Side-chain swaps in a minibinder against a rhodanese domain-containing protein

The target was a rhodanese domain-containing protein from Sphingomonas pokkalii.

Target sequence: MLTLHNVLRLASEYFRPRARPVEELSIEEARLRLEQQGALVFDCNLAEDYARRHLPGARHVGIDPPSRAQLPADRGAVLIFYCSARFCLSSHMAAREAVRLGYHRVCVMPDGIRSWAAAGFPLWRVEEAETADMAVS

Starting binder: MRRRYRRIWRIMMKRYHAKAREYNRIMRRKRRGKASDEELERAILLYIIMKIMELVAYRFWDKAKQ

Here is the predicted structure of the unmutated complex.
Amino acid sequence: MLTLHNVLRLASEYFRPRARPVEELSIEEARLRLEQQGALVFDCNLAEDYARRHLPGARHVGIDPPSRAQLPADRGAVLIFYCSARFCLSSHMAAREAVRLGYHRVCVMPDGIRSWAAAGFPLWRVEEAETADMAVS
Amino acid sequence: MRRRYRRIWRIMMKRYHAKAREYNRIMRRKRRGKASDEELERAILLYIIMKIMELVAYRFWDKAKQ
């Protein structure tokens, strides 16, 4: 019997573009690659969101897929793209472009910065400096 | 070509992300057992719309790069 869930799954598969999949990492897998493999992390959120907080050391790509100049010279570098939360198209578009540009070890972190923050992993945040200033005055 | 295509692209992506935020909010409520039937119906619609927008975005980007 076809359920609504099954219909949606079938429609998704039928209408999905035939893009080659990139490796999807949990936030724990992404953390290990950052800490142990020298992975580079790229924030695909809007510039204002990136300016407020991002993963430590993240380079800003934004919602436009990256140019070659925004990526490392070494095409063997491990690249991790993320944005806000599940169903983030920007990171998938960025990863797809990186593969097109010849990068071999391209990943996405689909659960995004929301899940990273919820797990209590380190974040760069602008408001810490602002909060400290307000507390003194 | 560049400025017009980039503006259209950014509008599309911002609209997609707004729908994704609403979808994810409903799904968090569903996991807590708090989503109404109306919210769940809305989530199904959002999912379908987002999948269509993904197809359009992939094609649009490929065209803009040419």

None of these binders was made or assayed, so all structures and binding outcomes are predictions.

The first mutant, R6I/R10K/R28F/E54D, ranked far lower than its parent, the starting design. In the parent's first helix, Arg10 had formed a salt bridge with target Asp64, Arg6 had grazed that residue, and Arg28 had lain against target Arg114. Glu54, in the second helix, had met target Leu89. The mutant could not be placed reliably, which left the cause unresolved.

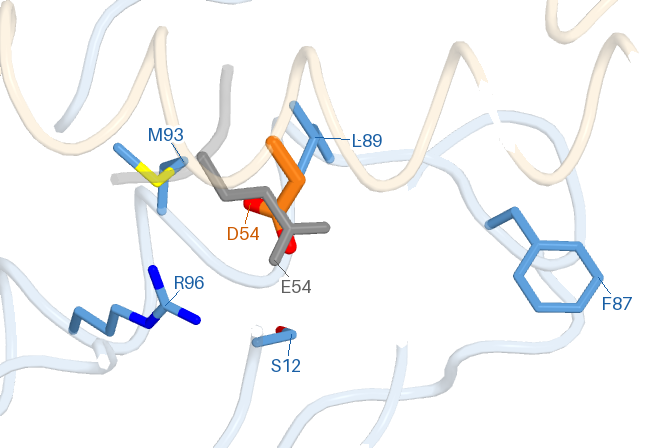
Binder swap E54D, with the old side chain in gray, the new one in orange, and target residues including Phe87, Leu89 and Arg96 in blue. Throughout, dashed lines are the polar contacts of just the one model drawn; the text follows the consensus of the predictions, so the two can differ.

With W9I/R28W/K51Q/Y58W, predicted binding was much weaker. Binder Trp9 had covered target Asp64, Pro65 and Met93 and hydrogen-bonded to the Ile63 backbone, whereas Ile9 only brushed Ile63. Binder Trp28 and Gln51 made little contact, and Trp58 traded target Pro17 for His92. Losing the broad ring at position 9 may have mattered, but that swap was not isolated.

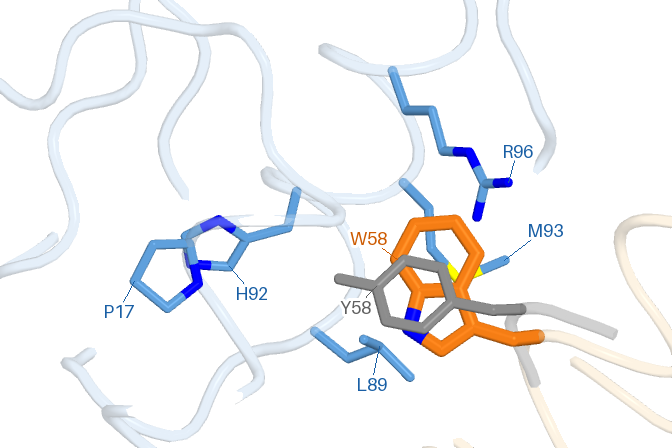
Binder swap Y58W among target Pro17, Leu89, His92, Met93 and Arg96.

R6Y alone greatly improved predicted binding. Near the start of the first helix, Arg6 had hardly reached target Asp64, while Tyr6 rested against it and formed a hydrogen bond. A rigid ring tipped with a hydroxyl probably suited this spot better than a flexible arginine, despite the arginine's complementary charge. Binder Met13 also gained contact with target Met93, although binder Trp9 and Trp61 lost hydrogen bonds. This mutant became the parent.

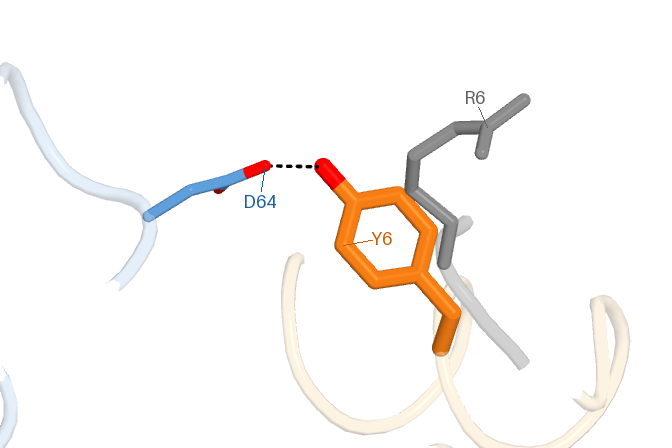
Binder swap R6Y beside target Asp64, with the old binder superimposed on the new pose.

The modelled interaction got much weaker with Y6R/R10P/Y16L/Y23F, all in the first helix. Target Asp64 lost both its hydrogen bond from binder Tyr6 and its salt bridge from Arg10, and the binder shifted. Binder Leu16 and Phe23 still touched the target loop spanning Phe87 to Leu89. Undoing the tyrosine swap was a likely cost, and proline, which lacks a backbone amide hydrogen, may have strained the helix.

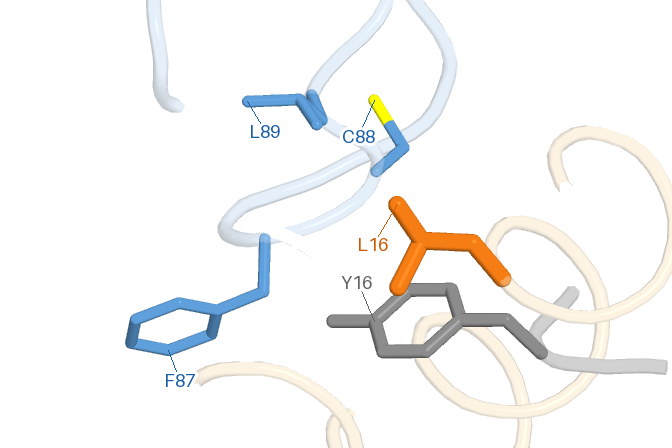
Binder swap Y16L next to target Phe87, Cys88 and Leu89.

The single swap W9Y reduced predicted binding. Binder Trp9 had spread across target Ile63, Asp64, Pro65 and Met93. The smaller tyrosine hydrogen-bonded to the Ile63 backbone but no longer covered Pro65, and binder His17 lost contacts with target Cys88 and Leu89. In this parent, the new bond apparently did not make up for those losses.

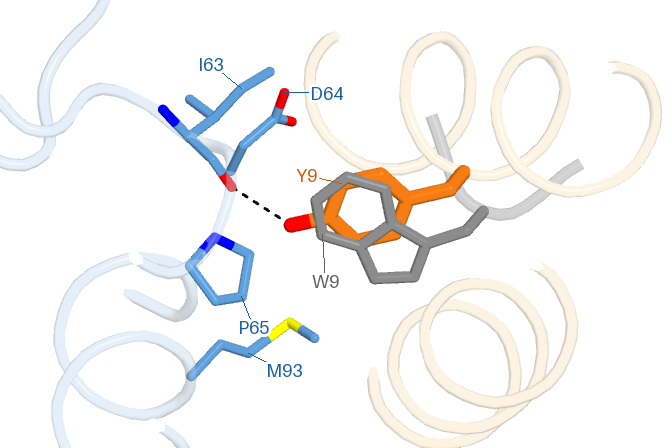
Binder swap W9Y with target Ile63, Asp64, Pro65 and Met93.

E41I/Y47L/Y58R/K65I, along the second helix, ranked higher. Binder Glu41 had lacked a stable partner, whereas Ile41 met target Leu4. Tyr47 had touched only target Phe87, and Leu47 added Ala11, Ser12 and Phe15 on the target's N-terminal helix. Binder Arg58 hydrogen-bonded to the backbone of target Arg18, though it sat near the like charge of Arg96, and binder Ile65 lay against target Arg100. Better nonpolar coverage of the target helix was a plausible reason, but the pose shifted and no single swap could be credited. All four were carried into the new parent.

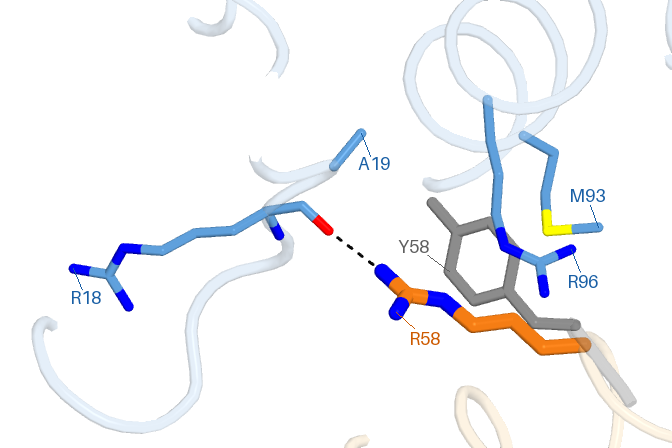
Binder swap Y58R near target Arg18, Ala19, Met93 and Arg96, with the old binder overlaid on the new pose.

Predicted binding fell sharply with D62V. Binder Asp62, near the end of the second helix, had formed a salt bridge with target Arg96, and valine found no lasting contact. Distant contacts changed too, including loss of the hydrogen bond from binder Tyr23 to target Ser12. The missing charge pair, valine's poor fit to helices and this wider rearrangement could each have contributed.

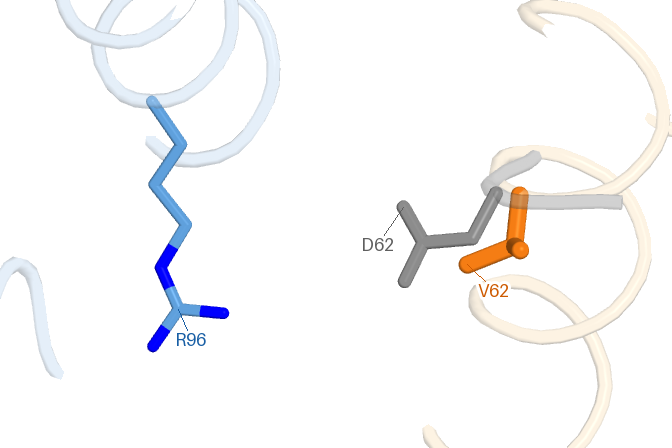
Binder swap D62V opposite target Arg96.

D37I/L40F/K51Q/D62P ranked far below the parent. Binder Asp37 and Leu40 had sat against target Leu4, Lys51 had held target Phe15 through packing and a backbone hydrogen bond, and Asp62 had paired with target Arg96. No dependable pose emerged, so the new contacts were unknown. Proline at 62 removed the acid and may also have disrupted the helix.

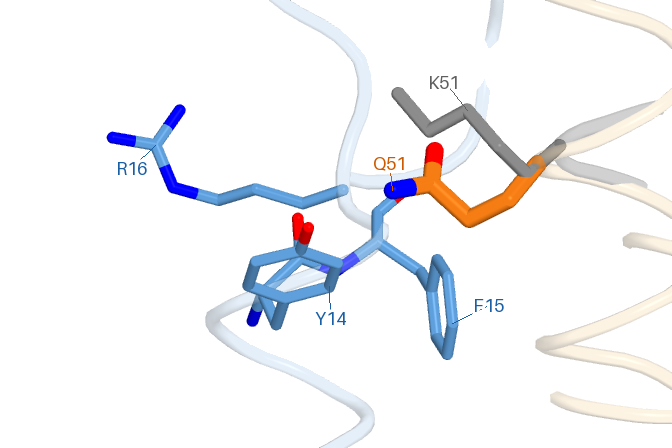
Binder swap K51Q by target Tyr14, Phe15 and Arg16, with the mutant overlaid on the parent's pose.

For L40V/I41L/I44V/E54L, predicted binding was greatly reduced, and the binder's placement was again uncertain. In the parent, Leu40, Ile41 and Ile44 had together covered target Leu4, His5, Val7 and Leu8, while Glu54 had touched target Pro17 and Leu89. The shorter valines may have left gaps against the target helix, although their effect could not be separated from the other swaps.

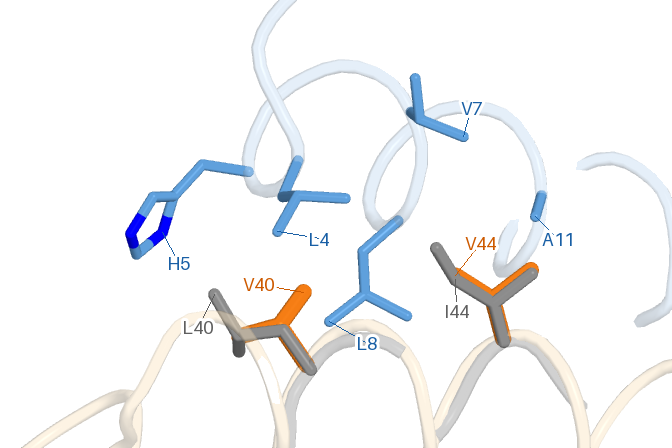
Binder swaps I44V and L40V along target Leu4, His5, Val7 and Leu8, with the mutant set onto the parent's pose.

Y23V/K30E/K51R/D62N left predicted binding about unchanged. Binder Val23 lost the hydrogen bond to target Ser12, and Asn62 lost the salt bridge to target Arg96. Meanwhile, binder Glu30 gained a hydrogen bond to target His5 and a salt bridge to Arg9, and binder Arg51 bonded to the backbone of target Tyr14 as well as Phe15. Gains may have offset losses, and the charge pair at 62 was evidently dispensable in this combination. The parent was kept.

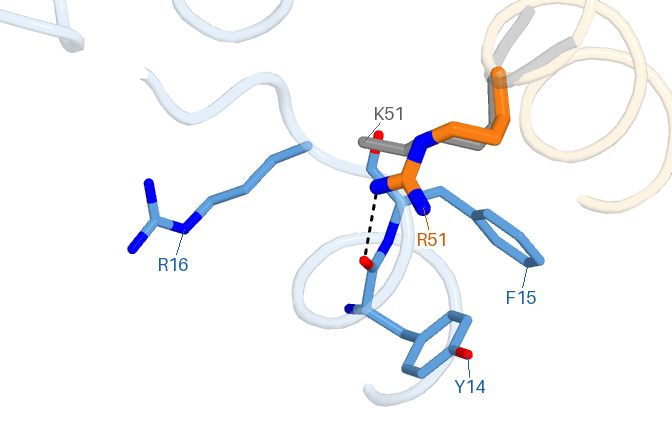
Binder swap K51R alongside target Tyr14, Phe15 and Arg16.

L47F/I48L/K51A/D62E made the modelled interaction much weaker. Binder Phe47 and Leu48 kept the same partners as before, but Ala51 was too short to hold target Phe15. Binder Glu62 scarcely engaged target Arg96, suggesting that the salt bridge depended on side-chain length as well as charge. On the binder's other helix, His17 came away from target Cys88 and Leu89.

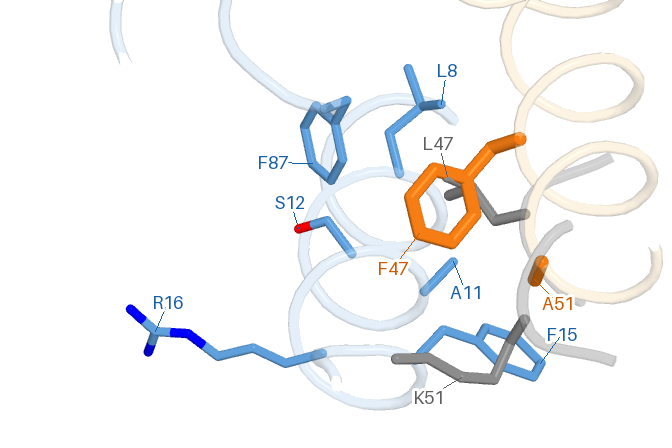
Binder swaps L47F and K51A with target residues including Ala11, Ser12, Phe15 and Phe87.

On its own, M50E ranked far lower. Binder Met50, midway along the second helix, had rested against target Phe87, and the glutamate mutant gave no trustworthy pose. A charged group is costly to strip of water beside an aromatic ring, so the position probably needed a nonpolar side chain.

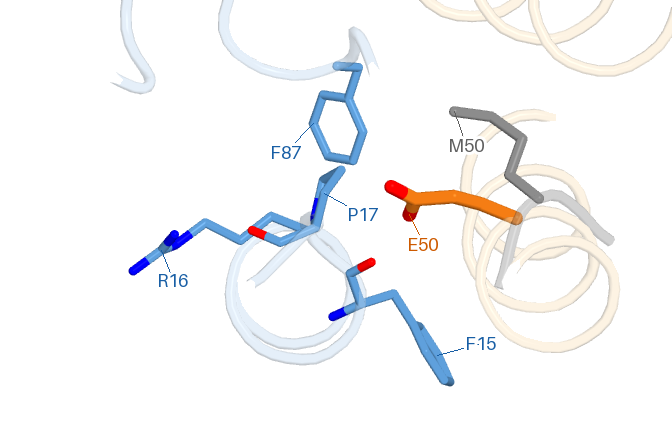
Binder swap M50E near target Phe15, Arg16, Pro17 and Phe87, with the mutant superimposed on the parent's pose.

Predicted binding was also much weaker for Y16D/L40D/A43E/R58L. Binder Leu40 and Ala43 had contacted target Leu4, His5 and Leu8, and the acids replacing them gave up those contacts, consistent with charge being a poor match for that largely nonpolar surface. Binder Asp16 stayed on target Leu89, while Leu58 met target Pro17 and Met93 but lost the bond to Arg18. The pose moved, parting binder Tyr6 from target Asp64.

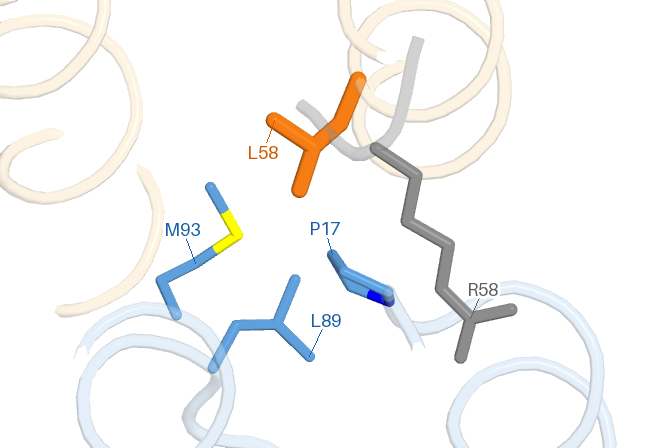
Binder swap R58L among target Pro17, Leu89 and Met93, with the old binder set onto the new pose.

Y6R/Y16N/A43P/M50K reduced predicted binding by a large margin. The binder shifted, with Arg6 losing target Asp64 and Pro43 losing target Leu8. Binder Asn16 and Lys50 made new hydrogen bonds to the backbone of the target loop around Phe87. These were seemingly outweighed by some mix of the missing Tyr6, a proline within a helix and a charge at position 50.

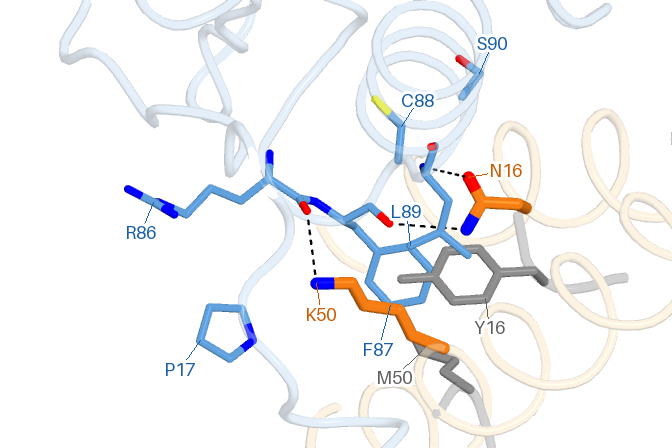
Binder swaps Y16N and M50K around target Arg86, Phe87, Cys88 and Leu89.

The mutant Y6R/L40I/I44A/L47A ranked much lower than the parent. Binder Ile44 had covered target Val7 and Leu8, and Leu47 had fitted among target Ala11, Ser12, Phe15 and Phe87. The alanines only skimmed this surface, as did Ile40, and binder Arg6 hardly reached target Asp64. Both ends of the interface thinned at once, so their separate costs were unclear.

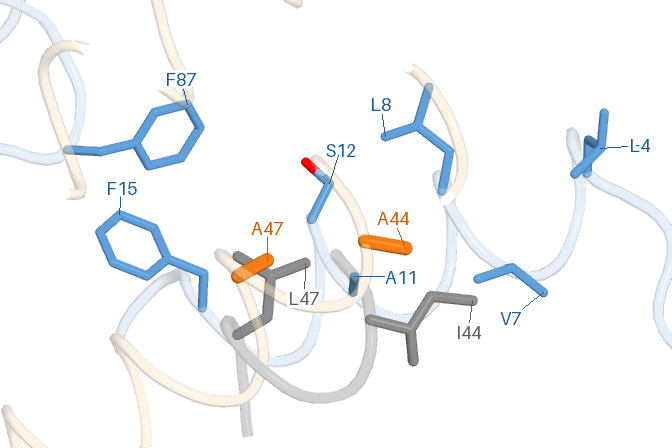
Binder swaps L47A and I44A facing target residues including Val7, Leu8, Ala11, Phe15 and Phe87.

With A20H/N24V/K30Y/E54D, predicted binding was stronger. Binder Ala20, in the first helix, had touched only target Phe87. His20 extended to target Ala85 and Cys88 and hydrogen-bonded to the backbone of Arg86 and Cys88, while binder His17 lost contacts with that loop. Binder Tyr30 added a hydrogen bond to target His5, Val24 made only glancing contact, and Asp54 kept target Leu89 but lost Pro17. Histidine's ability to fill space while bonding to exposed backbone offered a likely, though unisolated, explanation. This mutant became the parent.

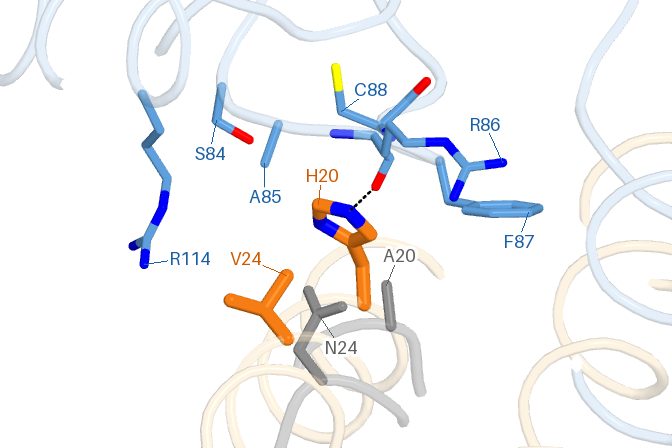
Binder swaps A20H and N24V by the target's Ser84 to Cys88 loop and Arg114.

The modelled interaction weakened greatly with R10H/V24E/A43V/D62Q. Binder His10 gained a hydrogen bond to target Asp64, Glu24 a salt bridge to target Arg114, and Val43 firmer contact with target Leu8. Against that, binder Gln62 lost the salt bridge to target Arg96, and Trp9 left target Ile63. Those losses may have contributed, but the contacts did not explain so large a drop.

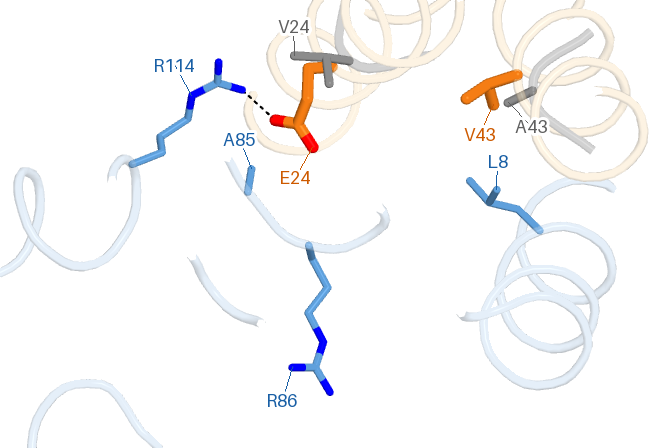
Binder swaps V24E and A43V with target Leu8, Ala85, Arg86 and Arg114.

W9Y, made on this parent, left predicted binding essentially unchanged, and the swap was not kept. Binder Tyr9 again hydrogen-bonded to the backbone of target Ile63. It gave up the tryptophan's packing against target Ile63 and Asp64 but retained Met93 and, this time, Pro65, which may be why a previously costly swap was tolerated.

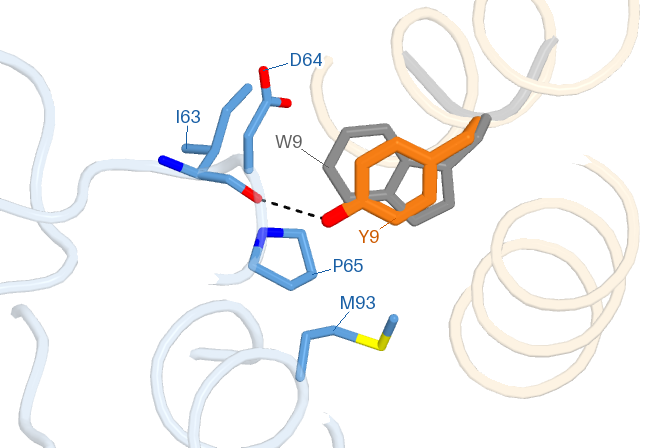
Binder swap W9Y amid target Ile63, Asp64, Pro65 and Met93.

The best design overall carried R6Y/A20H/N24V/K30Y/E41I/Y47L/E54D/Y58R/K65I. It ranked far higher than the starting binder, and its interface was predicted with confidence.

Final binder: MRRRYYRIWRIMMKRYHAKHREYVRIMRRYRRGKASDEELIRAILLLIIMKIMDLVARRFWDKAIQ

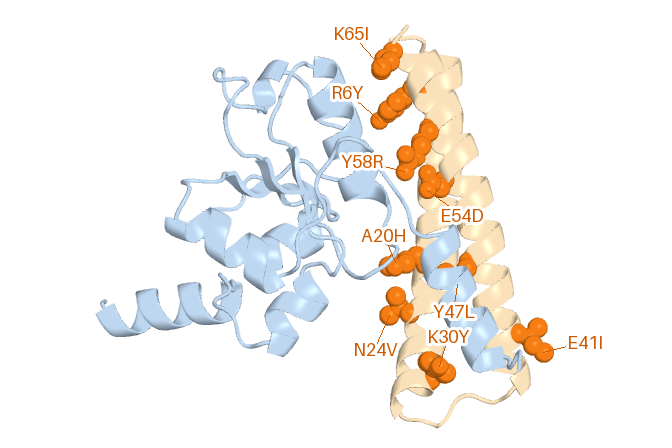
The whole final complex, with the target in pale blue, the binder in pale orange, and side chains that differ from the start as orange spheres.

On the binder's first helix, the predictions favored tyrosine at 6 against target Asp64, the only gain traced to a single swap. They also favored an aromatic ring at 9 over target Pro65 and Met93, with tryptophan more dependable than tyrosine. Binder Met13, never varied, lay on the same patch. Binder Tyr16 and His20 supplied rings that hydrogen-bonded to the target backbone around Phe87, and binder Tyr30 bonded to target His5, though these positions were changed only in groups.

On the second helix, the favored designs placed sizeable nonpolar side chains, Leu40, Ile41, Ile44, Leu47 and Ile48, along the target helix from Leu4 to Phe15. They kept methionine at 50, a long side chain at 51 beside target Phe15, and aspartate at 62 opposite target Arg96. Binder Arg58, Trp61 and Ile65 completed that end, meeting target Arg18, Glu97 and Arg100 respectively.

The predictions most clearly disfavored glutamate at 50 and valine at 62. Combined swaps also argued against returning to arginine at 6, putting proline in either helix, and presenting acids or shortened side chains to the target's nonpolar helix face. Added hydrogen bonds or salt bridges seldom made up for established contacts lost elsewhere.